Substitutions in a minibinder against a bacterial restriction endonuclease domain-containing protein

Target sequence: MKFAHPSEKTFSEHLDLFDIEWIYEPVSFPLEWGSGSIKKMFTPDFYLPTLNLFVEITTMNQNLITKKRKKLKMARKLYPNLNFKLFNEEDFYNILSKNNSEIIQETIAS

Starting minibinder, 87 residues: MAELKLPLKSGKNLTLTLSGDKESDRGEAELNGKRLIAYRVPYPETAEGIKANLYLKEPSKKRWEPLNLTKEEAKKVDKAFEEYKNQ

In silico complex, binder last:
Amino acid sequence: MKFAHPSEKTFSEHLDLFDIEWIYEPVSFPLEWGSGSIKKMFTPDFYLPTLNLFVEITTMNQNLITKKRKKLKMARKLYPNLNFKLFNEEDFYNILSKNNSEIIQETIAS
Amino acid sequence: MAELKLPLKSGKNLTLTLSGDKESDRGEAELNGKRLIAYRVPYPETAEGIKANLYLKEPSKKRWEPLNLTKEEAKKVDKAFEEYKNQ
């Protein structure tokens, strides 16, 4: 099984449709250290090389959204030169399906 | 155009060729005679969990695979990309 969740598979299919290259679970970022070890890691779902963007996909589950927002906040603070975005499947699909590559670039820049 | 030839501690030989957009982290690679596409992936300066800063793929396939590099090997790869950007 290539993906941990069906929404990740669907997201990858949308990326393929728009000819956007993607790398699944590209790297893990330490978020918290203690006693000479790493206590918390964050592994984004995708890296999109042509957009220089790490993407985390979320569902409608509010508890998971809150947990993922906390991880992204920590990651953005610790790695300010990297671009991290949290998308639900429908939001990113809507952006891609409207064929607005400029909107994708503006989303990265914001 | 830039080229890095890097014998790896794994016993494999990497050739990395950079010829495209200088702002791109994309290159062409050869690993033990096999032609591949390469991307350099950003990594945190202090990451313990990074598998590699270089991902490789066969042109006909969708799956990217990390190339496990020592820190010294990863530095040489980074240097090649940075020098190419400055040409």

The site on this restriction endonuclease domain-containing protein has an acidic side, with Asp16, Asp19 and Glu21, and a largely hydrophobic side that includes Ile23, Pro26, Phe29, Tyr47, Pro49 and Phe54. The starting binder meets it with Tyr39 on strand 4, the loop that follows, Tyr55 on strand 5, and a later loop carrying Lys62 and Trp64. All structures and outcomes here are computed rather than measured, so every effect on binding is a prediction. Each round makes substitutions in the reference, meaning the best binder so far.

1. Trp64Tyr is expected to enhance affinity and becomes the reference. The loop tryptophan rests on target Ile23. Tyrosine keeps that contact, reaches Pro49, hydrogen-bonds to Glu21 and pairs its backbone with that of Trp22. Binder Tyr39 meanwhile moves its hydrogen bond from target Glu21 to Tyr47. The smaller ring probably lets the loop settle closer while offering the carboxylate a hydroxyl.

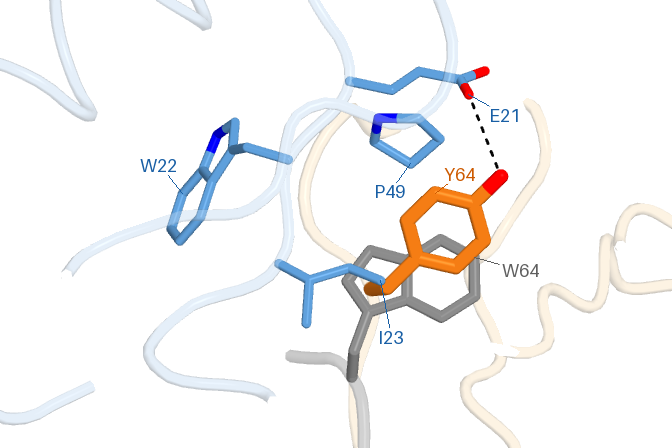
Trp64Tyr, with the old side chain gray, the new one orange, and target Glu21, Trp22, Ile23 and Pro49 blue. The close-ups each come from a single predicted structure, whose polar contacts are dashed; only those that persist from model to model count as bonds in the text.

2. Tyr43His with Lys57Arg ranks higher, and both are kept. In the loop, histidine only grazes target Val27, where tyrosine packed. On strand 5, arginine preserves lysine's salt bridge to target Glu21. Its guanidinium may suit the carboxylate better, although this round cannot separate the substitutions.

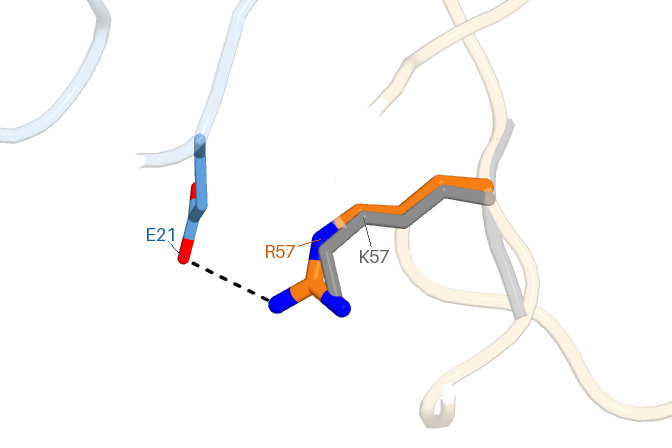
Lys57Arg beside target Glu21.

3. Arg57Tyr with Arg63Tyr scores far below the reference. Arg57 had paired with target Glu21, and loop residue Arg63 had lain against target Met1 and Trp22. The variant cannot be placed reliably, perhaps because it gives up two positive charges near an acidic surface.

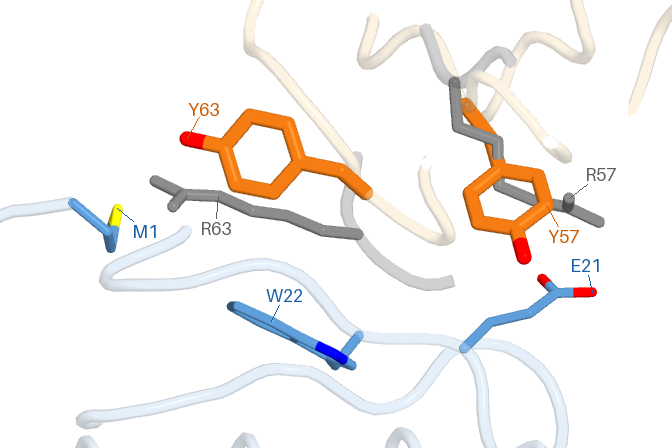
Arg57Tyr and Arg63Tyr laid onto the earlier pose, with target Met1, Glu21 and Trp22.

4. Lys62Trp leaves the ranking about unchanged and is not kept. Tryptophan trades the salt bridge to target Asp19 for a hydrogen bond, adds contact with Asp16 and retains the backbone bond to Trp22. The extra packing may offset the lost charge.

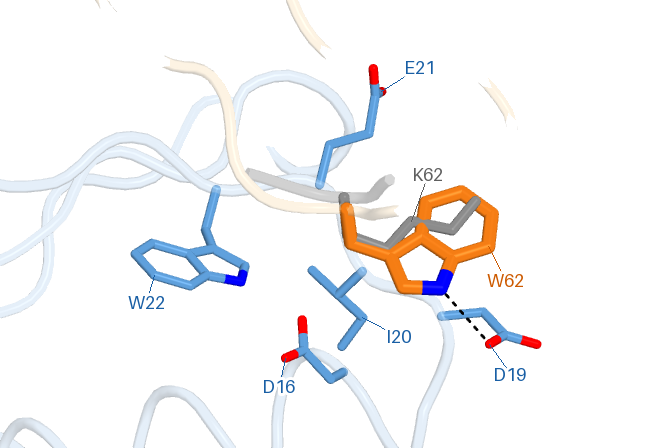
Lys62Trp with target Asp16 and Asp19 through Trp22.

5. Arg57Asn is predicted to destabilize the complex severely, and no dependable binding mode emerges. Asparagine is short and neutral, so it cannot reproduce the salt bridge to target Glu21. Made alone, this substitution shows how much the modeled complex depends on position 57.

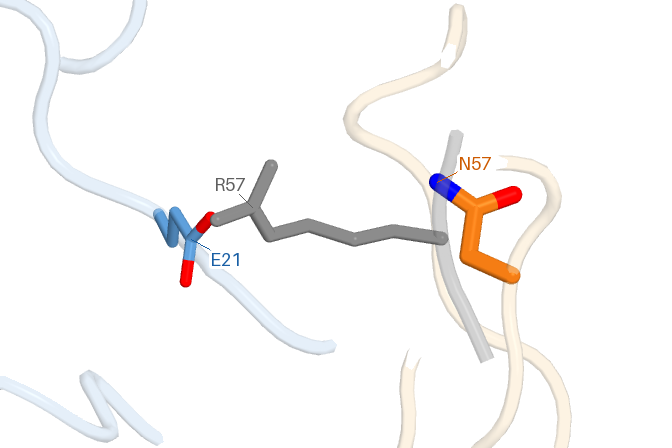
Arg57Asn near target Glu21.

6. Val41Pro with Asn53Arg scores above the reference and replaces it. Both sit in a loop. Proline gives up valine's packing on target Tyr47 and Phe54 and just brushes Ile23, while position 53 has no lasting contact either way. Elsewhere, binder Tyr39 gains target Ile23, and binder Glu48 gains Met41 and a backbone bond to Ser28. Proline may reshape the loop favorably, but the credit belongs to the pair.

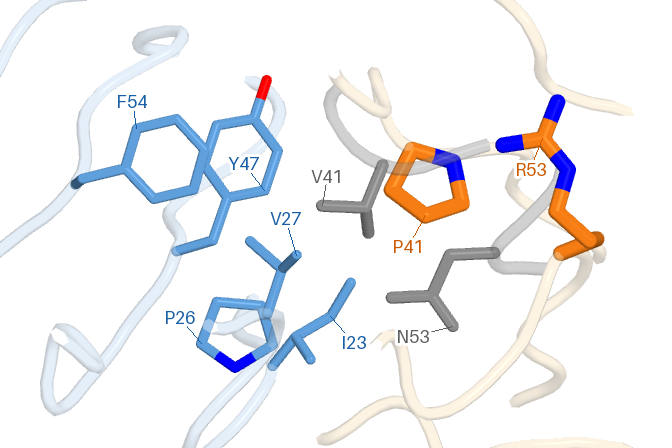
Val41Pro and Asn53Arg with target Ile23, Pro26, Val27, Tyr47 and Phe54.

7. Lys12Glu ranks level with the reference and is set aside. Neither side chain on strand 2 engages the target steadily, which probably explains why reversing the charge matters so little.

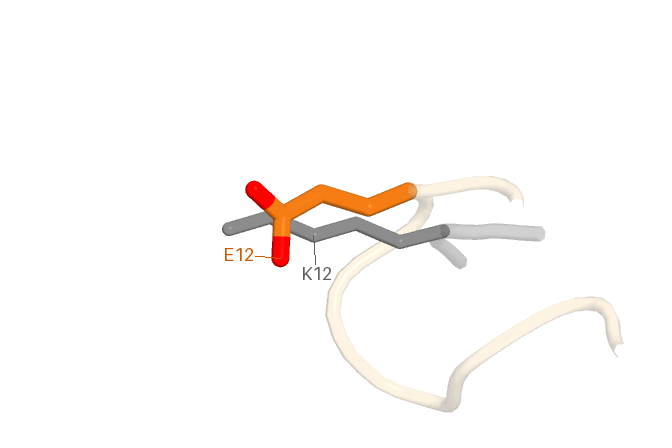
Lys12Glu, with no target residue close enough to draw.

8. Tyr55Ile with Lys62Asp ranks far lower. Tyr55 had covered target Ile23 and Lys62 had paired with Asp19, but the variant's placement is too uncertain to assign contacts. Aspartate could be repelled by the acidic patch, and losing the ring on strand 5 could also contribute.

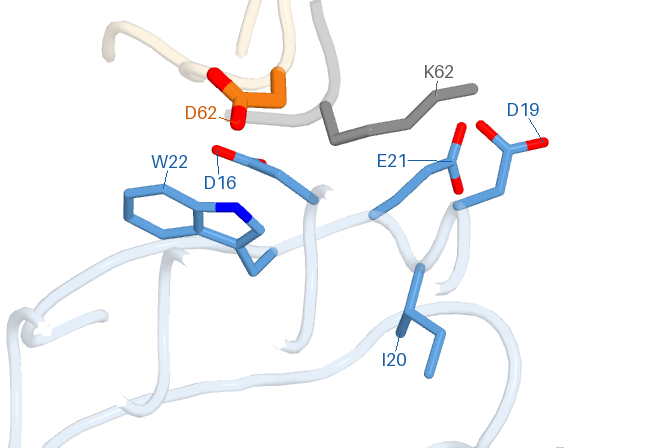
Lys62Asp laid onto the earlier pose, with target Asp16 and Asp19 through Trp22.

9. Tyr39Leu with Tyr64Arg is expected to reduce affinity sharply. Leucine keeps target Pro49 but loses Ile23 and Tyr47. Arginine forms a salt bridge to Glu21 and retains the backbone bond to Trp22, yet no longer packs against Glu21. The added charge pair apparently cannot make up for removing both rings.

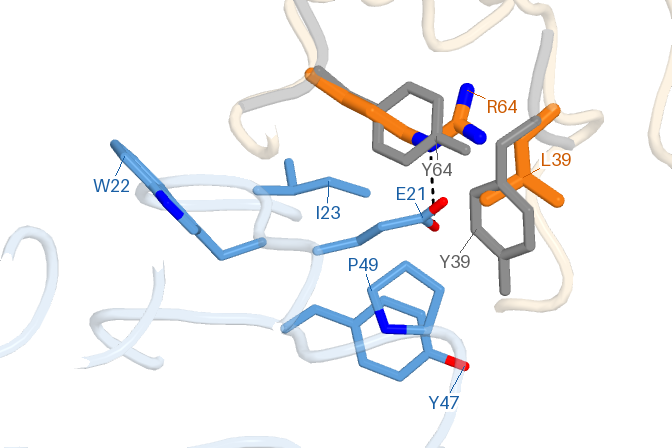
Tyr39Leu and Tyr64Arg with target Glu21, Trp22, Ile23, Tyr47 and Pro49.

10. Asn32Asp with Arg57Lys scores below the reference. Loop position 32 has no stable contact before or after, and lysine still bridges to target Glu21, so the contacts do not explain the drop. A preference for arginine would agree with round 2, though neither round isolates it.

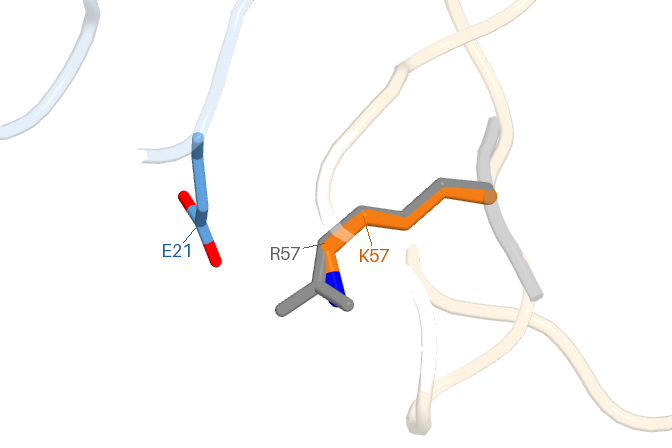
Arg57Lys beside target Glu21.

11. Tyr39Ile with Ala47Leu is predicted to stabilize the complex, and both carry forward. Isoleucine holds target Ile23 and Pro49 but releases Tyr47, and loop residue Leu47 loses alanine's faint contacts. Binder Pro41 now packs against target Ile23 and Tyr47, and binder Pro42 against Phe54, while Glu48 loses its gains from round 6. A compact, β-branched residue on strand 4 may let the prolines sit closer.

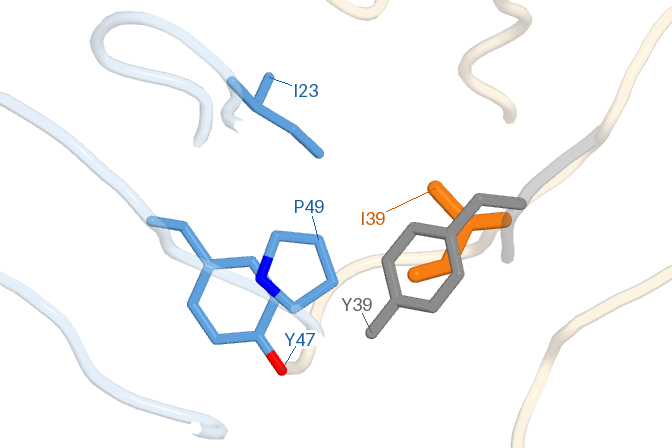
Tyr39Ile with target Ile23, Tyr47 and Pro49.

12. Pro42Phe with His43Lys makes no appreciable difference to the ranking, so the reference stands. Phenylalanine keeps target Tyr47 and Phe54 and exchanges Leu82 for Pro26 and Val27. Lysine leaves Val27, and binder Pro44 comes off target Phe29 and Pro30. The loop's gains and losses seem to cancel.

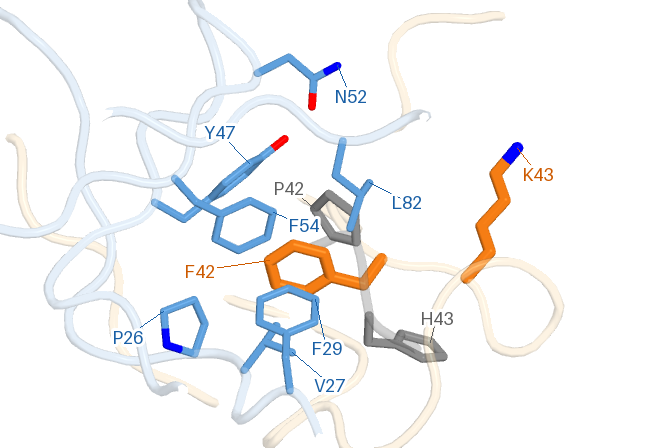
Pro42Phe and His43Lys with target residues including Pro26, Val27, Tyr47, Phe54 and Leu82.

13. With Tyr55Phe and Tyr64Glu, the design ranks much lower. Phenylalanine covers target Ile23 and Pro26 just as tyrosine did. Glutamate, however, puts a negative charge next to target Glu21 and loses both the hydrogen bond to it and the backbone pairing with Trp22, making it the likelier cause.

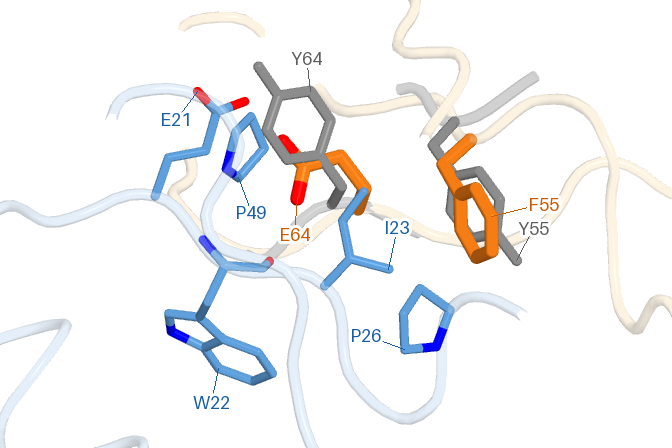
Tyr55Phe and Tyr64Glu with target Glu21, Trp22, Ile23, Pro26 and Pro49.

14. Arg26Gln with Arg63Phe scores about even with the reference and is not adopted. Glutamine on strand 3 loses a salt bridge to target Glu21 and only skims Pro49, while phenylalanine takes over the packing on Met1 and Trp22. This bridge appears more dispensable than the one from Arg57.

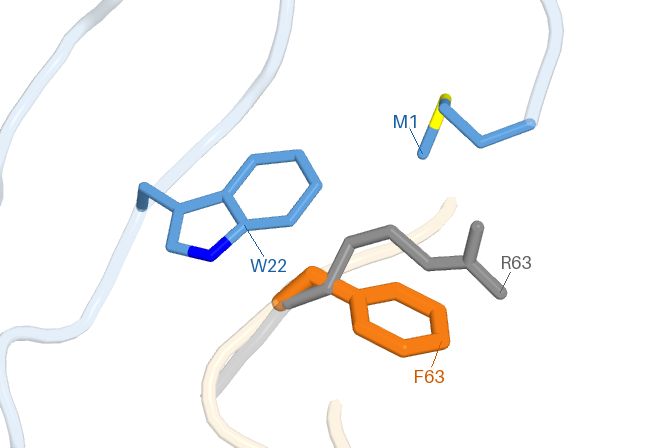
Arg63Phe against target Met1 and Trp22.

15. Glu30Ile with Ile39Tyr is expected to reduce affinity. Position 30, on strand 3, has no steady partner on the target. The restored tyrosine regains packing and a hydrogen bond with target Tyr47, so lost contacts are not the explanation. As in round 11, isoleucine may simply fit better, though Glu30Ile could carry its own cost.

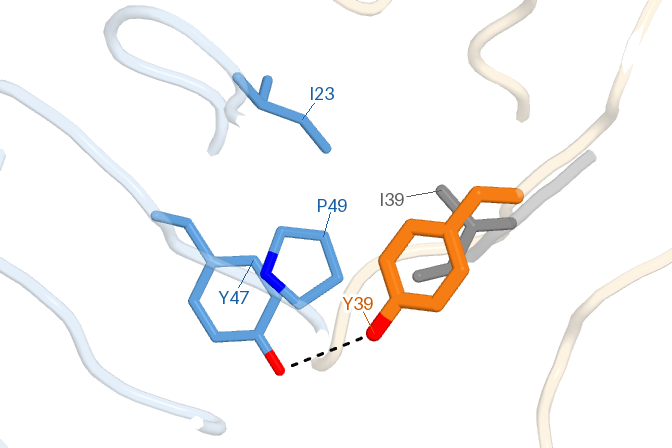
Ile39Tyr with target Ile23, Tyr47 and Pro49.

16. Pro41Trp with Tyr64Leu is predicted to destabilize the complex greatly. Tryptophan spreads over target Pro26, Val27, Tyr47 and Phe54, but the binder shifts, pulling its Pro42 off Phe54 and Leu82 and its Pro44 off Phe29. Leucine keeps the backbone bond to target Trp22 but loses Glu21. Either the added bulk or the missing tyrosine could be responsible.

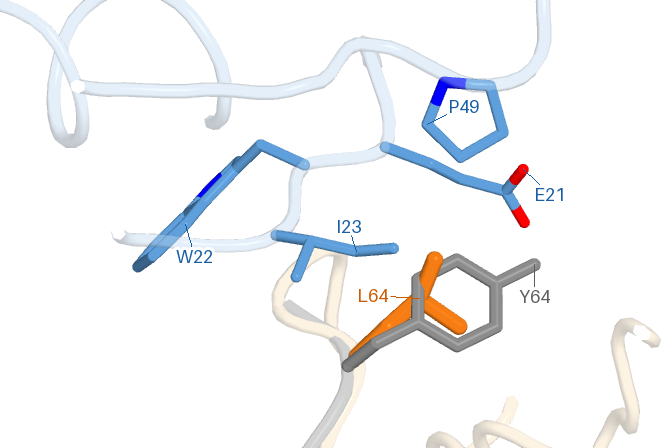
Tyr64Leu with target Glu21, Trp22, Ile23 and Pro49.

17. Arg57Gly with Arg63His scores far below the reference. Histidine stays on target Trp22 but loses Met1. Glycine removes the salt bridge to Glu21 and may also loosen strand 5, and round 5 suggests that this is the more damaging substitution.

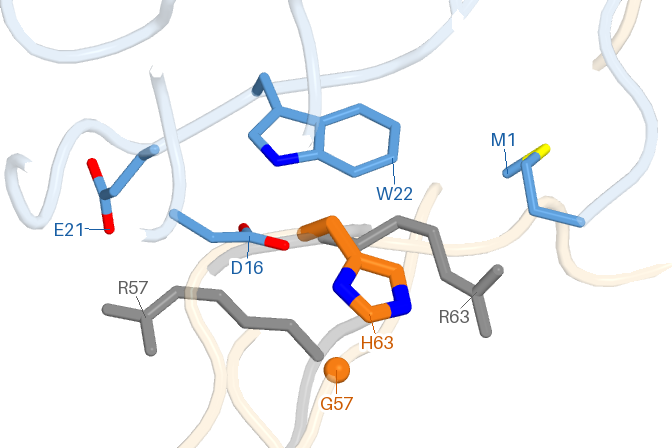
Arg57Gly and Arg63His with target Met1, Asp16, Glu21 and Trp22.

18. Arg57His with Lys62Leu is expected to reduce affinity substantially. Leucine preserves lysine's contacts and adds target Asp16. Histidine, shorter than arginine and mostly neutral, scarcely reaches Glu21, which again points to the lost salt bridge.

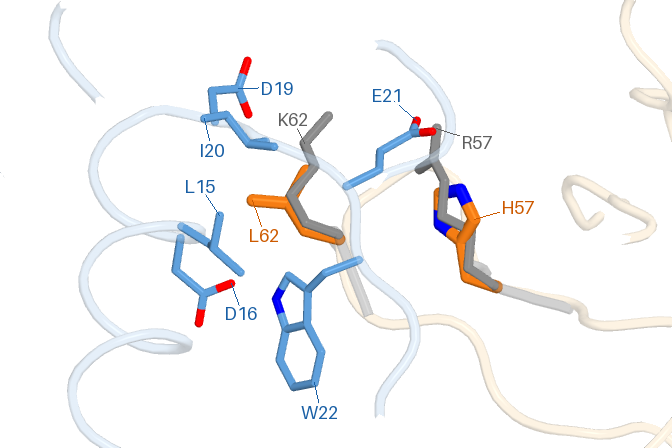
Arg57His and Lys62Leu with target Leu15, Asp16 and Asp19 through Trp22.

19. Lys62Arg ranks about the same, and lysine stays. Arginine makes a salt bridge to target Asp19 that lysine lacks in this reference, with the same packing and backbone bond to Trp22. As in round 4, pairing charges with Asp19 seems to add little.

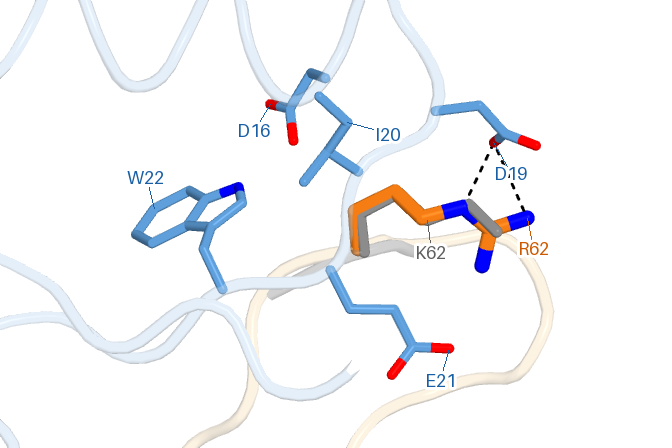
Lys62Arg with target Asp16 and Asp19 through Trp22.

The best design overall is the reference from round 11, which carries Tyr39Ile, Val41Pro, Tyr43His, Ala47Leu, Asn53Arg, Lys57Arg and Trp64Tyr. It ranks far higher than the start, and its interface is predicted with confidence.

Final sequence: MAELKLPLKSGKNLTLTLSGDKESDRGEAELNGKRLIAIRPPHPETLEGIKARLYLREPSKKRYEPLNLTKEEAKKVDKAFEEYKNQ

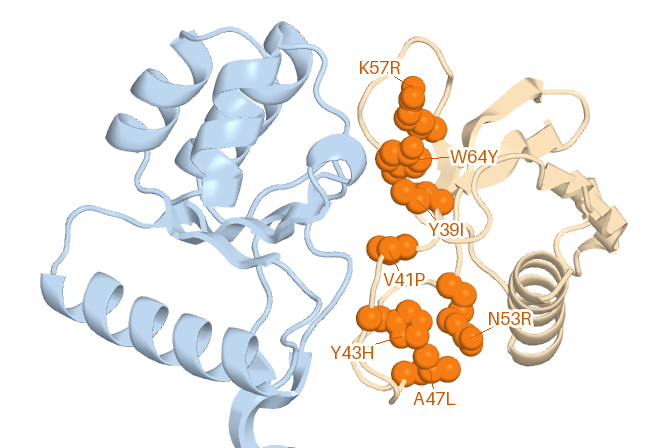
The final complex, with the target pale blue, the binder pale orange and side chains that differ from the start as orange spheres.

The predictions favor a binder organized around target Glu21. Binder position 57 needs a long, positive side chain to pair with it, probably arginine in preference to lysine. Position 64 favors tyrosine, which hydrogen-bonds to Glu21, packs against Ile23 and pairs its backbone with Trp22. Binder positions 62 and 63 are more tolerant, accepting large basic or aromatic residues that maintain contact with the same target loop.

On the hydrophobic side, the predictions favor compact residues, with binder Ile39, Pro41, Pro42 and Pro44 covering target Ile23, Pro49, Tyr47, Phe54 and Phe29, and they retain the ring of Tyr55 over Ile23 and Pro26. These preferences are less certain, since none was tested alone. The changes to avoid are a neutral residue at 57 and, judging from paired substitutions, an acid at 62 or 64, loss of the ring at 64, and bulk at 41 that may displace the neighboring prolines.